The starting design was an antibody Fv modelled against the UPF0225 protein DZG00_07245 from Actinomycetes, where it sat across a stretch of loops and a neighbouring set of strands. All structures and binding effects described here were computed, and only experiments could confirm them.

Target sequence: MTRLTPAAPWSTPDDDAWCPCTSGDPYGACCGPLHRGDARAPTAERLMRSRFAAYSRGDAAYLARSWHPSTRPEEIELDASVRWFRLTIHRTSLGGLDDATGVVDFEAAFRQGGERGSQREASRFVRHAGSWTYLDAL

Starting design: VH: QVQLVQSGAEVKKPGASVKVSCKAFGYTFTSNYIHWVRQAPGQGLEWVGWINPEDGKTNYAQKFQGRVTMTRDTSISTAYMELSRLRSDDTAVYYCARNERNSPPLRIWGQGTMVTVSS VL: DIQMTQSPSSVSASVGDRVTIACRASESVDDYLNWYQQRPGKAPQLLIYAIDILASGVPSRFSGSGSGTDFTLTINSLQPEDFATYYCQQGLKFLSTFGGGTKLEIK

Predicted structure:
């Protein structure tokens, strides 16, 4: 049931909801414009937040277009049974407005099958054609 | 050490205005939204609105539209809530509280400011 | 607006009892359901967030459960300090809403 629309998001937050990236900002003032293509992420951290929110929404199309072409998987499959509900940014290295590369060290919390879990990762980001893109995990 | 400290109790007549302050300590003031929540004596919690200290954008509960103004002064890390055309049912404790970044519950609360409106 | 309905509005119980408080949202709030404890004369304190995660320092006798629109706060083996008012709150939309509260009184 949850995969009947594999190209479309499972949900689209209202702009007046708090952003699923858990930044503490409204969706319409945070990840919403990035997901809609109305703006580009100004920093690696903002891109990381937008990708986390895309995972929580099931937005495979956004994940694909924010992924560096050299590392993007052939097909992005998202598991609707995994509910991503909290992102904590622990540290960033570079990734600012004037940087070409960046690293974001984060912790992502999820629920699956009645259990909570978390994933700690440091991810690399690079500019591609002027836009921040996700490269890979360290 | 993160703390919100509010101004003291106020007694006002109907029709007056009141301005309550909320000073932030121990964190970057502009990094988190500030909510205002009130509680009439013996009643539950009622959300009034929020302000984004970074850009000053606000959002108010419909009940308070036109009577409430939320502002901030980033140079002294202080948020304000002004309520005008006071009436007796505005008598309440007014709290400020900080919206958290990584799971936005209201974790940090000010001590509350009692506002009494009486003729 | 998302309406939050708590029940019961009050409950009398004894030290050592198990108490369950319900909270219902008028539409799904996903995982963003919080509980606050308020002792008389004090500001509310965060008790539980994201349905079932205990805030720092909260004893394990407190637990949360539920999903979507129906949520429960459970207090096992009540202690004297647990007699307070409890509020649920949805954290999904920025027009924040609280439940009406449940006053827990000593019997």
């Amino acid at each position: 049931m949850t995969r009947l629309t594999p190209a479309a998001p499972w949900s689209t937050p209202d702009d007046d909801a708090w952003c699923p990236c858990t930044s503490g900002d409204p969706y319409g003032a945070c990840c919403g414009p990035l997901h809609r293509g109305d703006a580009r992420a100004p920093t690696a951290e903002r891109l990381m937040r937008s990708r986390f929110a895309a995972y929580s929404r099931g937005d495979a199309a956004y994940l694909a277009r924010s992924w560096h072409p050299s590392t993007r998987p052939e097909e992005i499959e998202l598991d609707a049974s995994v509910r991503w509900f909290r992102l904590t940014i622990h540290r960033t290295s570079l990734g600012g407005l004037d940087d070409a590369t960046g690293v974001v060290d984060f912790e992502a919390a999820f629920r699956q099958g009645g259990e909570r879990g978390s994933q700690r990762e440091a991810s690399r980001f690079v500019r591609h054609a002027g836009s921040w893109t996700y490269l890979d995990a360290l | 050490q993160v703390q919100l400290v509010q101004s003291g109790a106020e007694v006002k007549k109907p029709g007056a205005s009141v301005k309550v302050s909320c000073k932030a300590f121990g964190y970057t003031f502009t990094s988190n939204y500030i909510h205002w929540v009130r509680q009439a004596p013996g009643q539950g919690l009622e959300w009034v609105g929020w302000i984004n200290p970074e850009d000053g954008k606000t959002n108010y509960a419909q009940k308070f539209q036109g009577r409430v103004t939320m502002t901030r002064d980033t140079s002294i890390s202080t948020a304000y809530m002004e309520l005008s055309r006071l009436r007796s049912d505005d008598t309440a404790v007014y709290y400020c509280a900080r919206n958290e970044r990584n799971s936005p519950p209201l974790r940090i609360w000010g001590q509350g400011t009692m506002v009494t409106v009486s003729s | 607006d998302i309406q939050m309905t708590q029940s019961p509005s009050s409950v009398s119980a004894s030290v050592g009892d198990r108490v369950t408080i319900a909270c219902r949202a008028s539409e799904s709030v996903d995982d963003y359901l919080n509980w606050y404890q308020q002792r008389p004369g004090k500001a509310p304190q965060l008790l539980i967030y994201a349905i079932d995660i205990l805030a720092s320092g909260v004893p394990s006798r407190f637990s949360g459960s539920g999903s979507g629109t129906d949520f429960t706060l459970t207090i096992n083996s009540l202690q004297p300090e647990d007699f307070a008012t409890y509020y649920c709150q949805q954290g999904l939309k920025f027009l924040s809403t609280f439940g009406g509260g449940t006053k827990l009184e000593i019997k």

Binder residues are marked heavy or light, and numbering runs sequentially along each chain, without an antibody numbering scheme. In the target's loops, W18 was surrounded by heavy Y33, H35 and W50 and light F94, and was hydrogen bonded to the backbone of light L92 and K93. On the strands, light D30, D31 and D52 met a cluster of target arginines, R83, R111 and R116, near target F85. Each variant was made from the best design so far, called the template, and compared with it.

The first variant, D to R at light position 31, was placed far below the template in predicted binding. The aspartate had formed salt bridges with target R83 and R111 while resting against target F85. The mutant could not be positioned reliably, but a positive side chain in its place would presumably forfeit both bridges and be repelled by the two arginines.

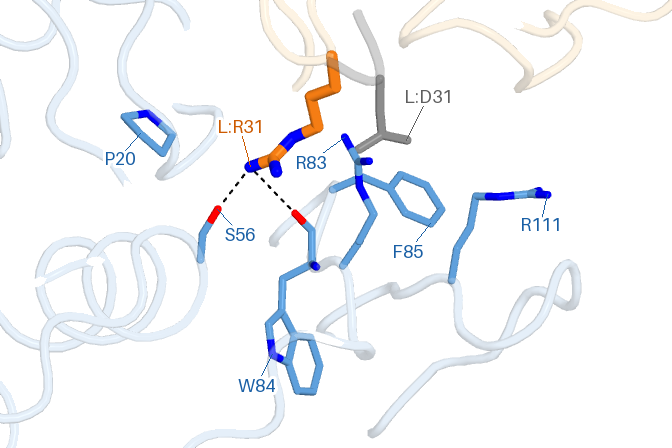
D to R at light position 31, with the old side chain in gray, the new one in orange and target residues, including R83, F85 and R111, in blue. The close-ups each come from a single predicted structure, whose polar contacts are dashed; only those that persist from model to model count as bonds in the text.

The change of R to H at heavy position 101 seemed to hurt modelled binding badly. The arginine had only grazed target T22, S23 and G24, and no dependable binding geometry emerged with histidine. A short, rigid ring may suit this site less well than a flexible chain, although such faint contacts did not explain so large a loss.

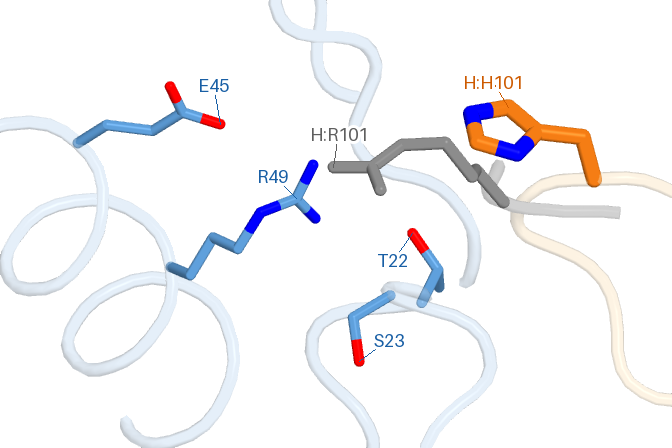
R to H at heavy position 101, with target T22, S23, E45 and R49.

When it came to E to R at heavy position 100, computed binding got worse. The glutamate had made only marginal contact with target G24, and the placement of the mutant was uncertain. The charge reversal may have disturbed the heavy chain's third binding loop, but no lost salt bridge to the target accounted for the result.

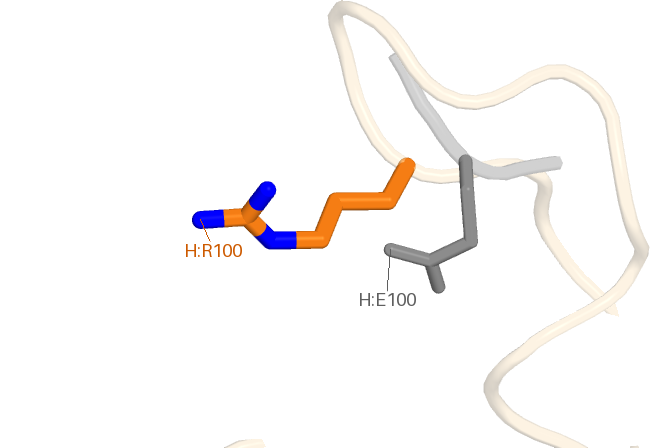
E to R at heavy position 100, with no target residue near enough to be drawn.

Mutation of D to I at light position 31 was predicted to reduce affinity sharply relative to the template. No well-defined complex was obtained. Isoleucine could in principle lie against target F85, but it cannot pair with target R83 and R111 as the aspartate had. Since a neutral and a positive replacement both fared very poorly, loss of the carboxylate was the likely common cause.

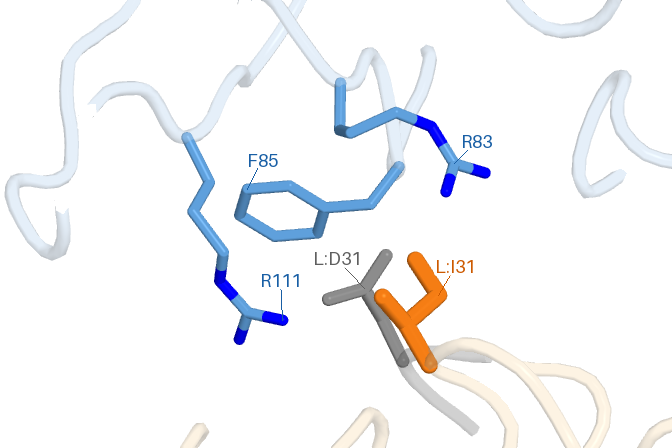
D to I at light position 31, with target R83, F85 and R111.

For the variant with G to L at light position 91, binding was expected to be weaker than the template's. Glycine had scarcely reached target W18, whereas leucine pressed against it and added a backbone hydrogen bond, and light Y32 also came to rest on it. However, heavy H35 and W50 lost their packing on that tryptophan, and heavy Y33 lost its packing on target P26. The added bulk apparently gained contacts for the light chain at a greater cost to the heavy chain.

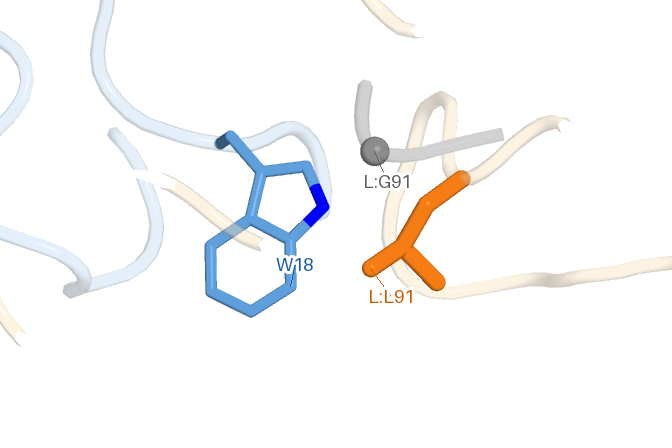
G to L at light position 91, beside target W18.

The prediction for I to Q at light position 53 put it far below the template. Isoleucine had lain against target F85 and R116, and with glutamine the Fv had no clear seat on the target. An aromatic ring and the hydrocarbon stem of an arginine both offer nonpolar surface, which a polar amide probably covers poorly.

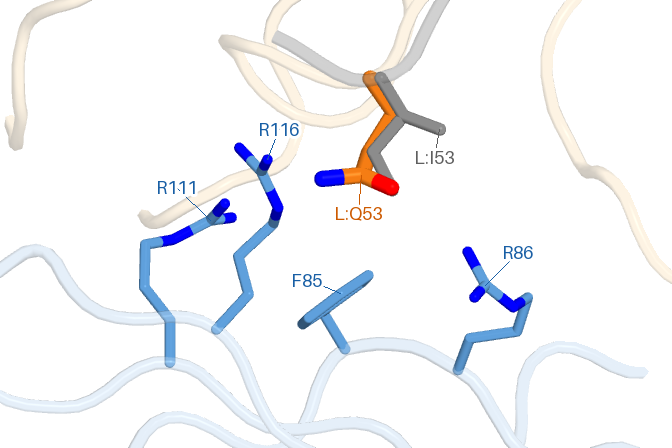
I to Q at light position 53, with target F85, R86, R111 and R116.

Changing K to F at light position 93 appeared to do great harm to predicted binding. The lysine had made a salt bridge with target D14 and, through its backbone, a hydrogen bond to target W18. The mutant's contacts could not be established, but phenylalanine has no charge to offer an aspartate.

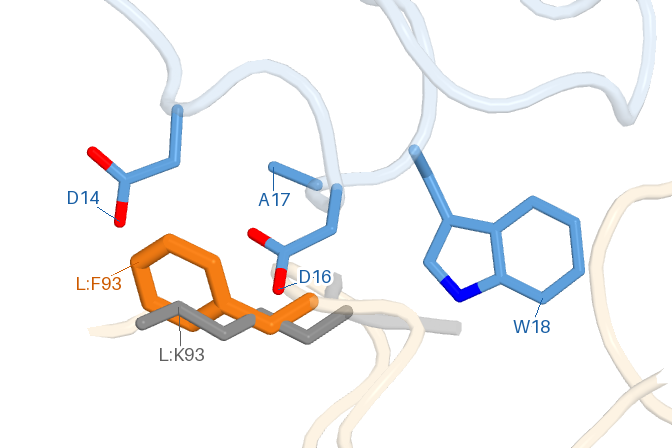
K to F at light position 93, with target D14, D16, A17 and W18.

With D to K at light position 52, modelled binding became much worse. The aspartate had bridged target R111 and R116, and the lysine variant gave no trustworthy arrangement of the partners. As at light position 31, reversing the charge probably turned attraction to the arginine cluster into repulsion.

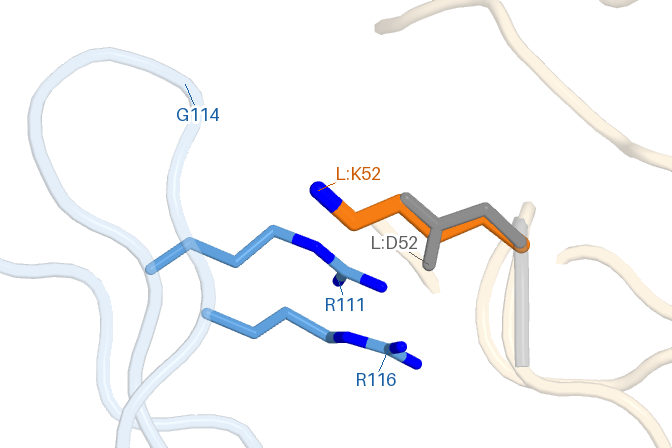
D to K at light position 52, with the variant laid onto the template's pose beside target R111, G114 and R116.

Compared with the template, K to L at light position 93 was predicted to lower affinity greatly. The binding geometry was again unresolved. Leucine is smaller than phenylalanine and is not aromatic, yet it is equally unable to pair with target D14. Together, the two variants suggested that this site depended on the lysine's charge, or at least tolerated hydrophobic side chains poorly.

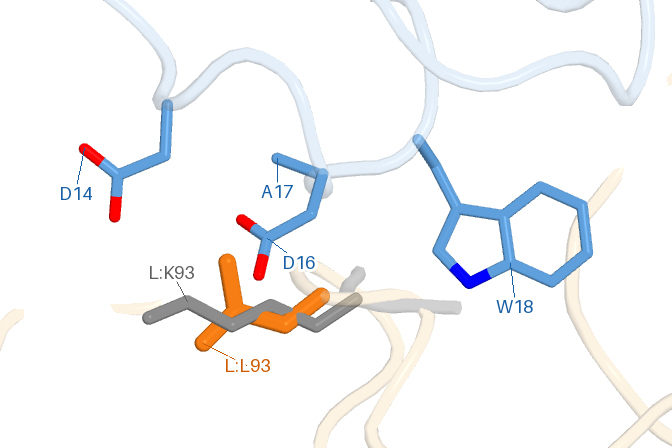
K to L at light position 93, with target D14, D16, A17 and W18.

The variant with Y to N at light position 49 was expected to bind on par with the template. Both side chains at this framework position merely brushed target R86, so the ring had probably contributed little. Elsewhere, heavy W50 lost its packing on target W18 and light F94 its packing on target D16, with no evident net cost. The mutation was not carried forward.

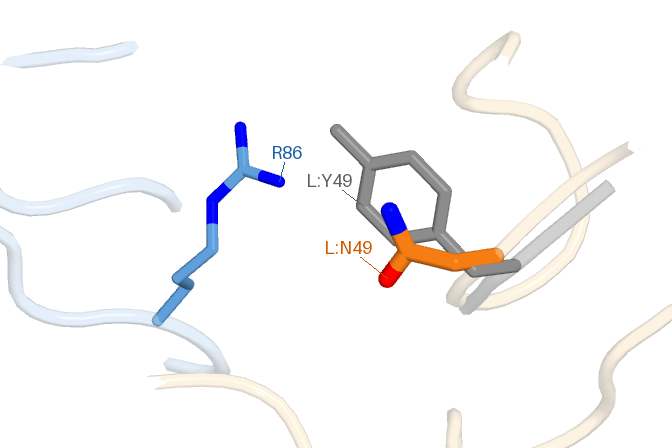
Y to N at light position 49, beside target R86.

In computed binding, R to Q at heavy position 101 stood about level with the template and was not kept. Glutamine, like arginine, skimmed target T22 and S23, and it lightly touched target R49 and I89 in place of G24. Light F94 lost its backbone hydrogen bond with target D16. The positive charge thus appeared dispensable, and the earlier loss with histidine more plausibly reflected the shape of its ring.

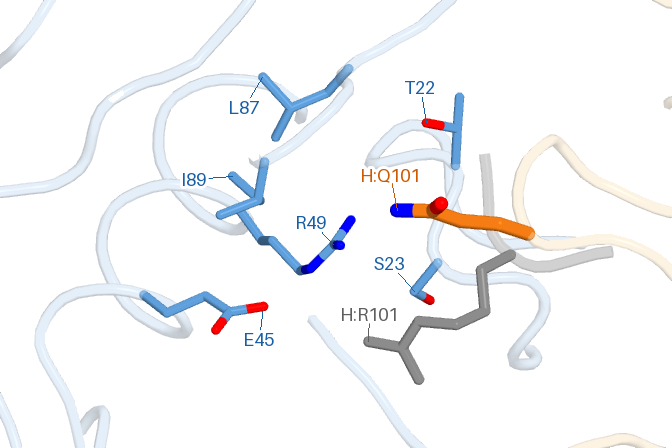
R to Q at heavy position 101, with target residues including T22, S23, R49 and I89.

The change of P to L at heavy position 104 seemed to help predicted binding, and this variant became the template. Proline had made no consistent contact, whereas leucine just reached target W18 and G24. The salt bridge between light D30 and target R83 was lost along the way. The new contacts were too light to explain the gain clearly; removing proline's backbone constraint may have let the loop settle more favorably.

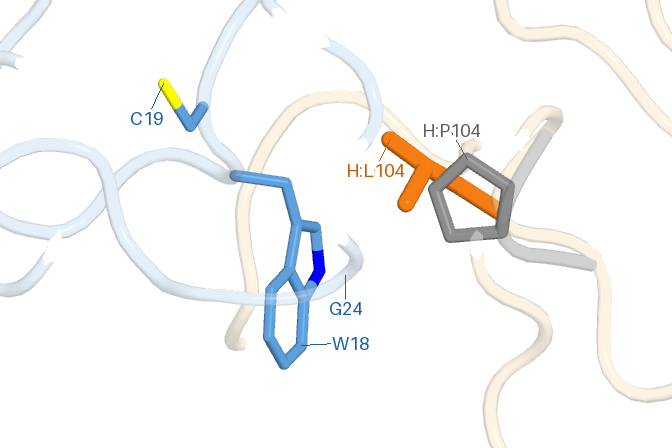
P to L at heavy position 104, with target W18, C19 and G24.

As for N to F at heavy position 99, modelled binding got better, and the mutation joined heavy L104 in the template. The asparagine, hydrogen bonded to the backbone of target G24 in the starting design, had by now come to rest against target W18. Phenylalanine packed against both, while heavy H35 eased away from the tryptophan. A broad ring probably suited this spot because it could meet the indole and also lie close to a glycine, which has no side chain to hold it off.

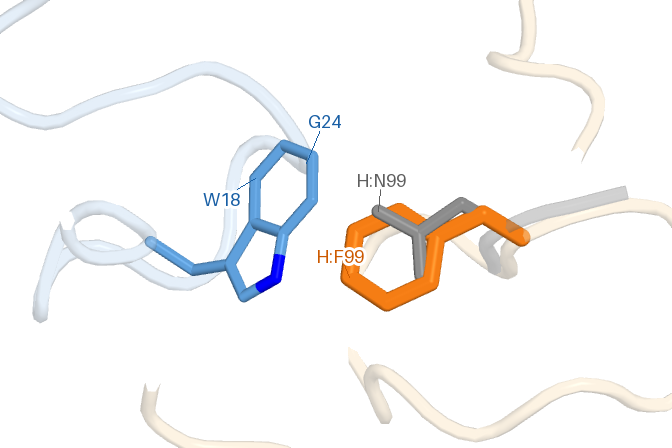
N to F at heavy position 99, with target W18 and G24.

Mutation of L to I at light position 92 was predicted to preserve the template's affinity, and it was not adopted. Both residues made the same backbone-to-backbone hydrogen bond with target W18. A contact made by the main chain would reasonably survive an exchange between two side chains of similar size and character.

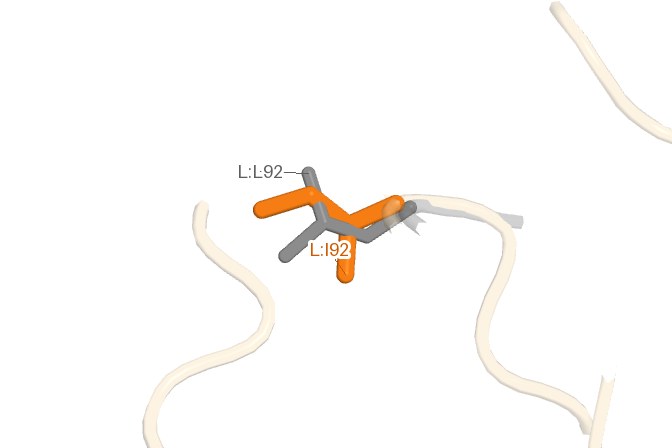
L to I at light position 92, with no target residue within drawing distance.

For H to L at heavy position 35, the expectation was weaker binding than the template's. Histidine had retained a slight touch on target W18, while leucine made no lasting contact. Heavy F99 lost its packing on target G24, and heavy L104 shifted its packing from target T22 to W18. The histidine, which was retained, may therefore have mattered mainly by holding other binder residues in position.

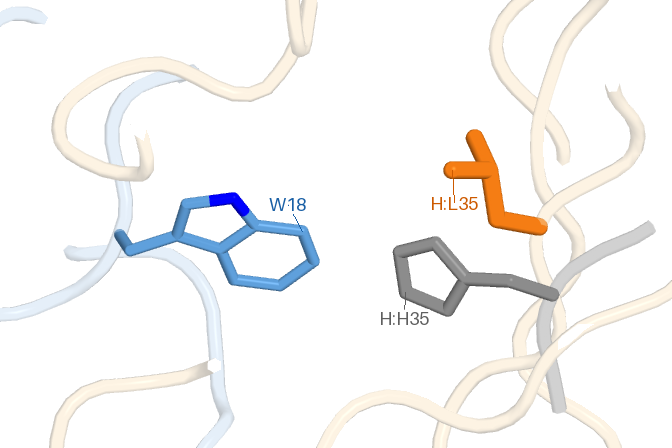
H to L at heavy position 35, beside target W18.

The calculation placed F to T at light position 94 above the template, and the mutation was carried forward. Phenylalanine had packed against target D16, A17, W18 and P26, but by this stage lacked its original backbone-to-backbone hydrogen bond with D16. Threonine kept the packing, restored that bond and added another from its side chain to the same residue's backbone. Its small size and hydroxyl group probably suited a loop with accessible main-chain atoms.

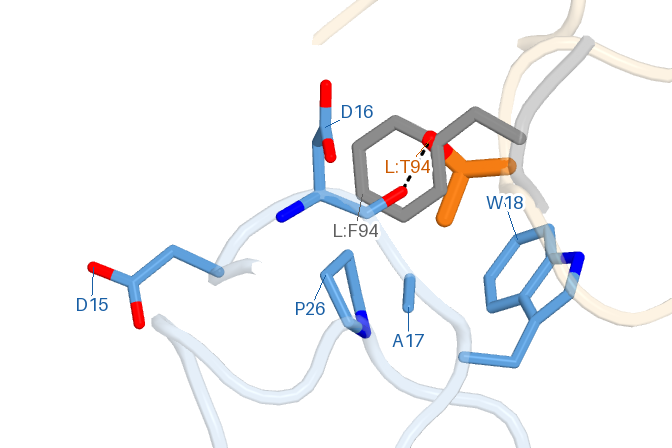
F to T at light position 94, with target D15, D16, A17, W18 and P26.

Changing G to A at light position 91 seemed to do little to computed binding, and glycine was kept. Both residues lay at the very edge of contact with target W18. Taken with the leucine variant, which was made on an earlier template, this suggested room for a methyl group but not for a large branched side chain.

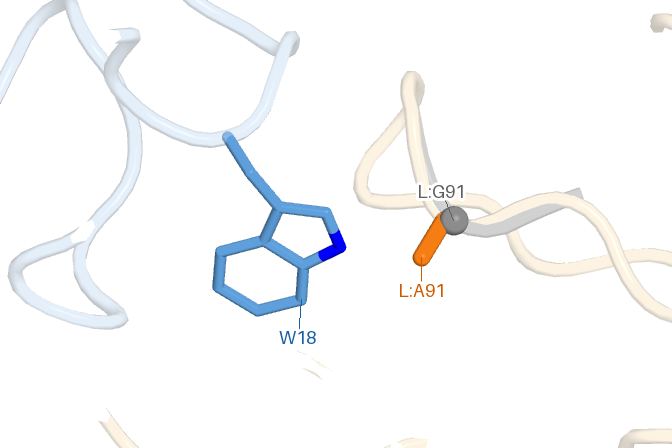
G to A at light position 91, beside target W18.

The best design overall combined P to L at heavy position 104, N to F at heavy position 99 and F to T at light position 94. It was predicted to bind far better than the starting design, and its interface was modelled with confidence.

Final design: VH: QVQLVQSGAEVKKPGASVKVSCKAFGYTFTSNYIHWVRQAPGQGLEWVGWINPEDGKTNYAQKFQGRVTMTRDTSISTAYMELSRLRSDDTAVYYCARFERNSLPLRIWGQGTMVTVSS VL: DIQMTQSPSSVSASVGDRVTIACRASESVDDYLNWYQQRPGKAPQLLIYAIDILASGVPSRFSGSGSGTDFTLTINSLQPEDFATYYCQQGLKTLSTFGGGTKLEIK

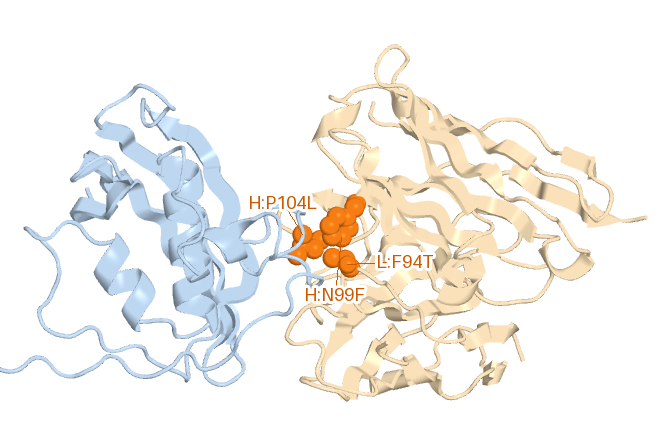
The whole final complex, with the target in pale blue, the binder in pale orange and the side chains that differ from the start as orange spheres.

On the target's strands, the predictions favored acidic side chains beside nonpolar ones. Light D31 paired with target R83 and R111, light D52 paired with target R111 and R116, and light Y32, A50 and I53 covered target F85. In the loops, they favored an aromatic enclosure for target W18, built from heavy Y33, W50 and F99 and apparently supported by heavy H35. Around it they preferred leucine at heavy position 104 against target T22, a positive side chain at light position 93 for target D14, and a small hydrogen-bonding one at light position 94 for the backbone of target D16. The main chain of light positions 92 and 93 supplied the hydrogen bonds to target W18.

The predictions argued against removing the charge at light positions 31 and 93, reversing it at light position 52 or heavy position 100, making light position 53 polar, or crowding light position 91. Leucine at heavy position 35 and histidine at heavy position 101 were also disfavored, even though the residues they replaced had hardly touched the target.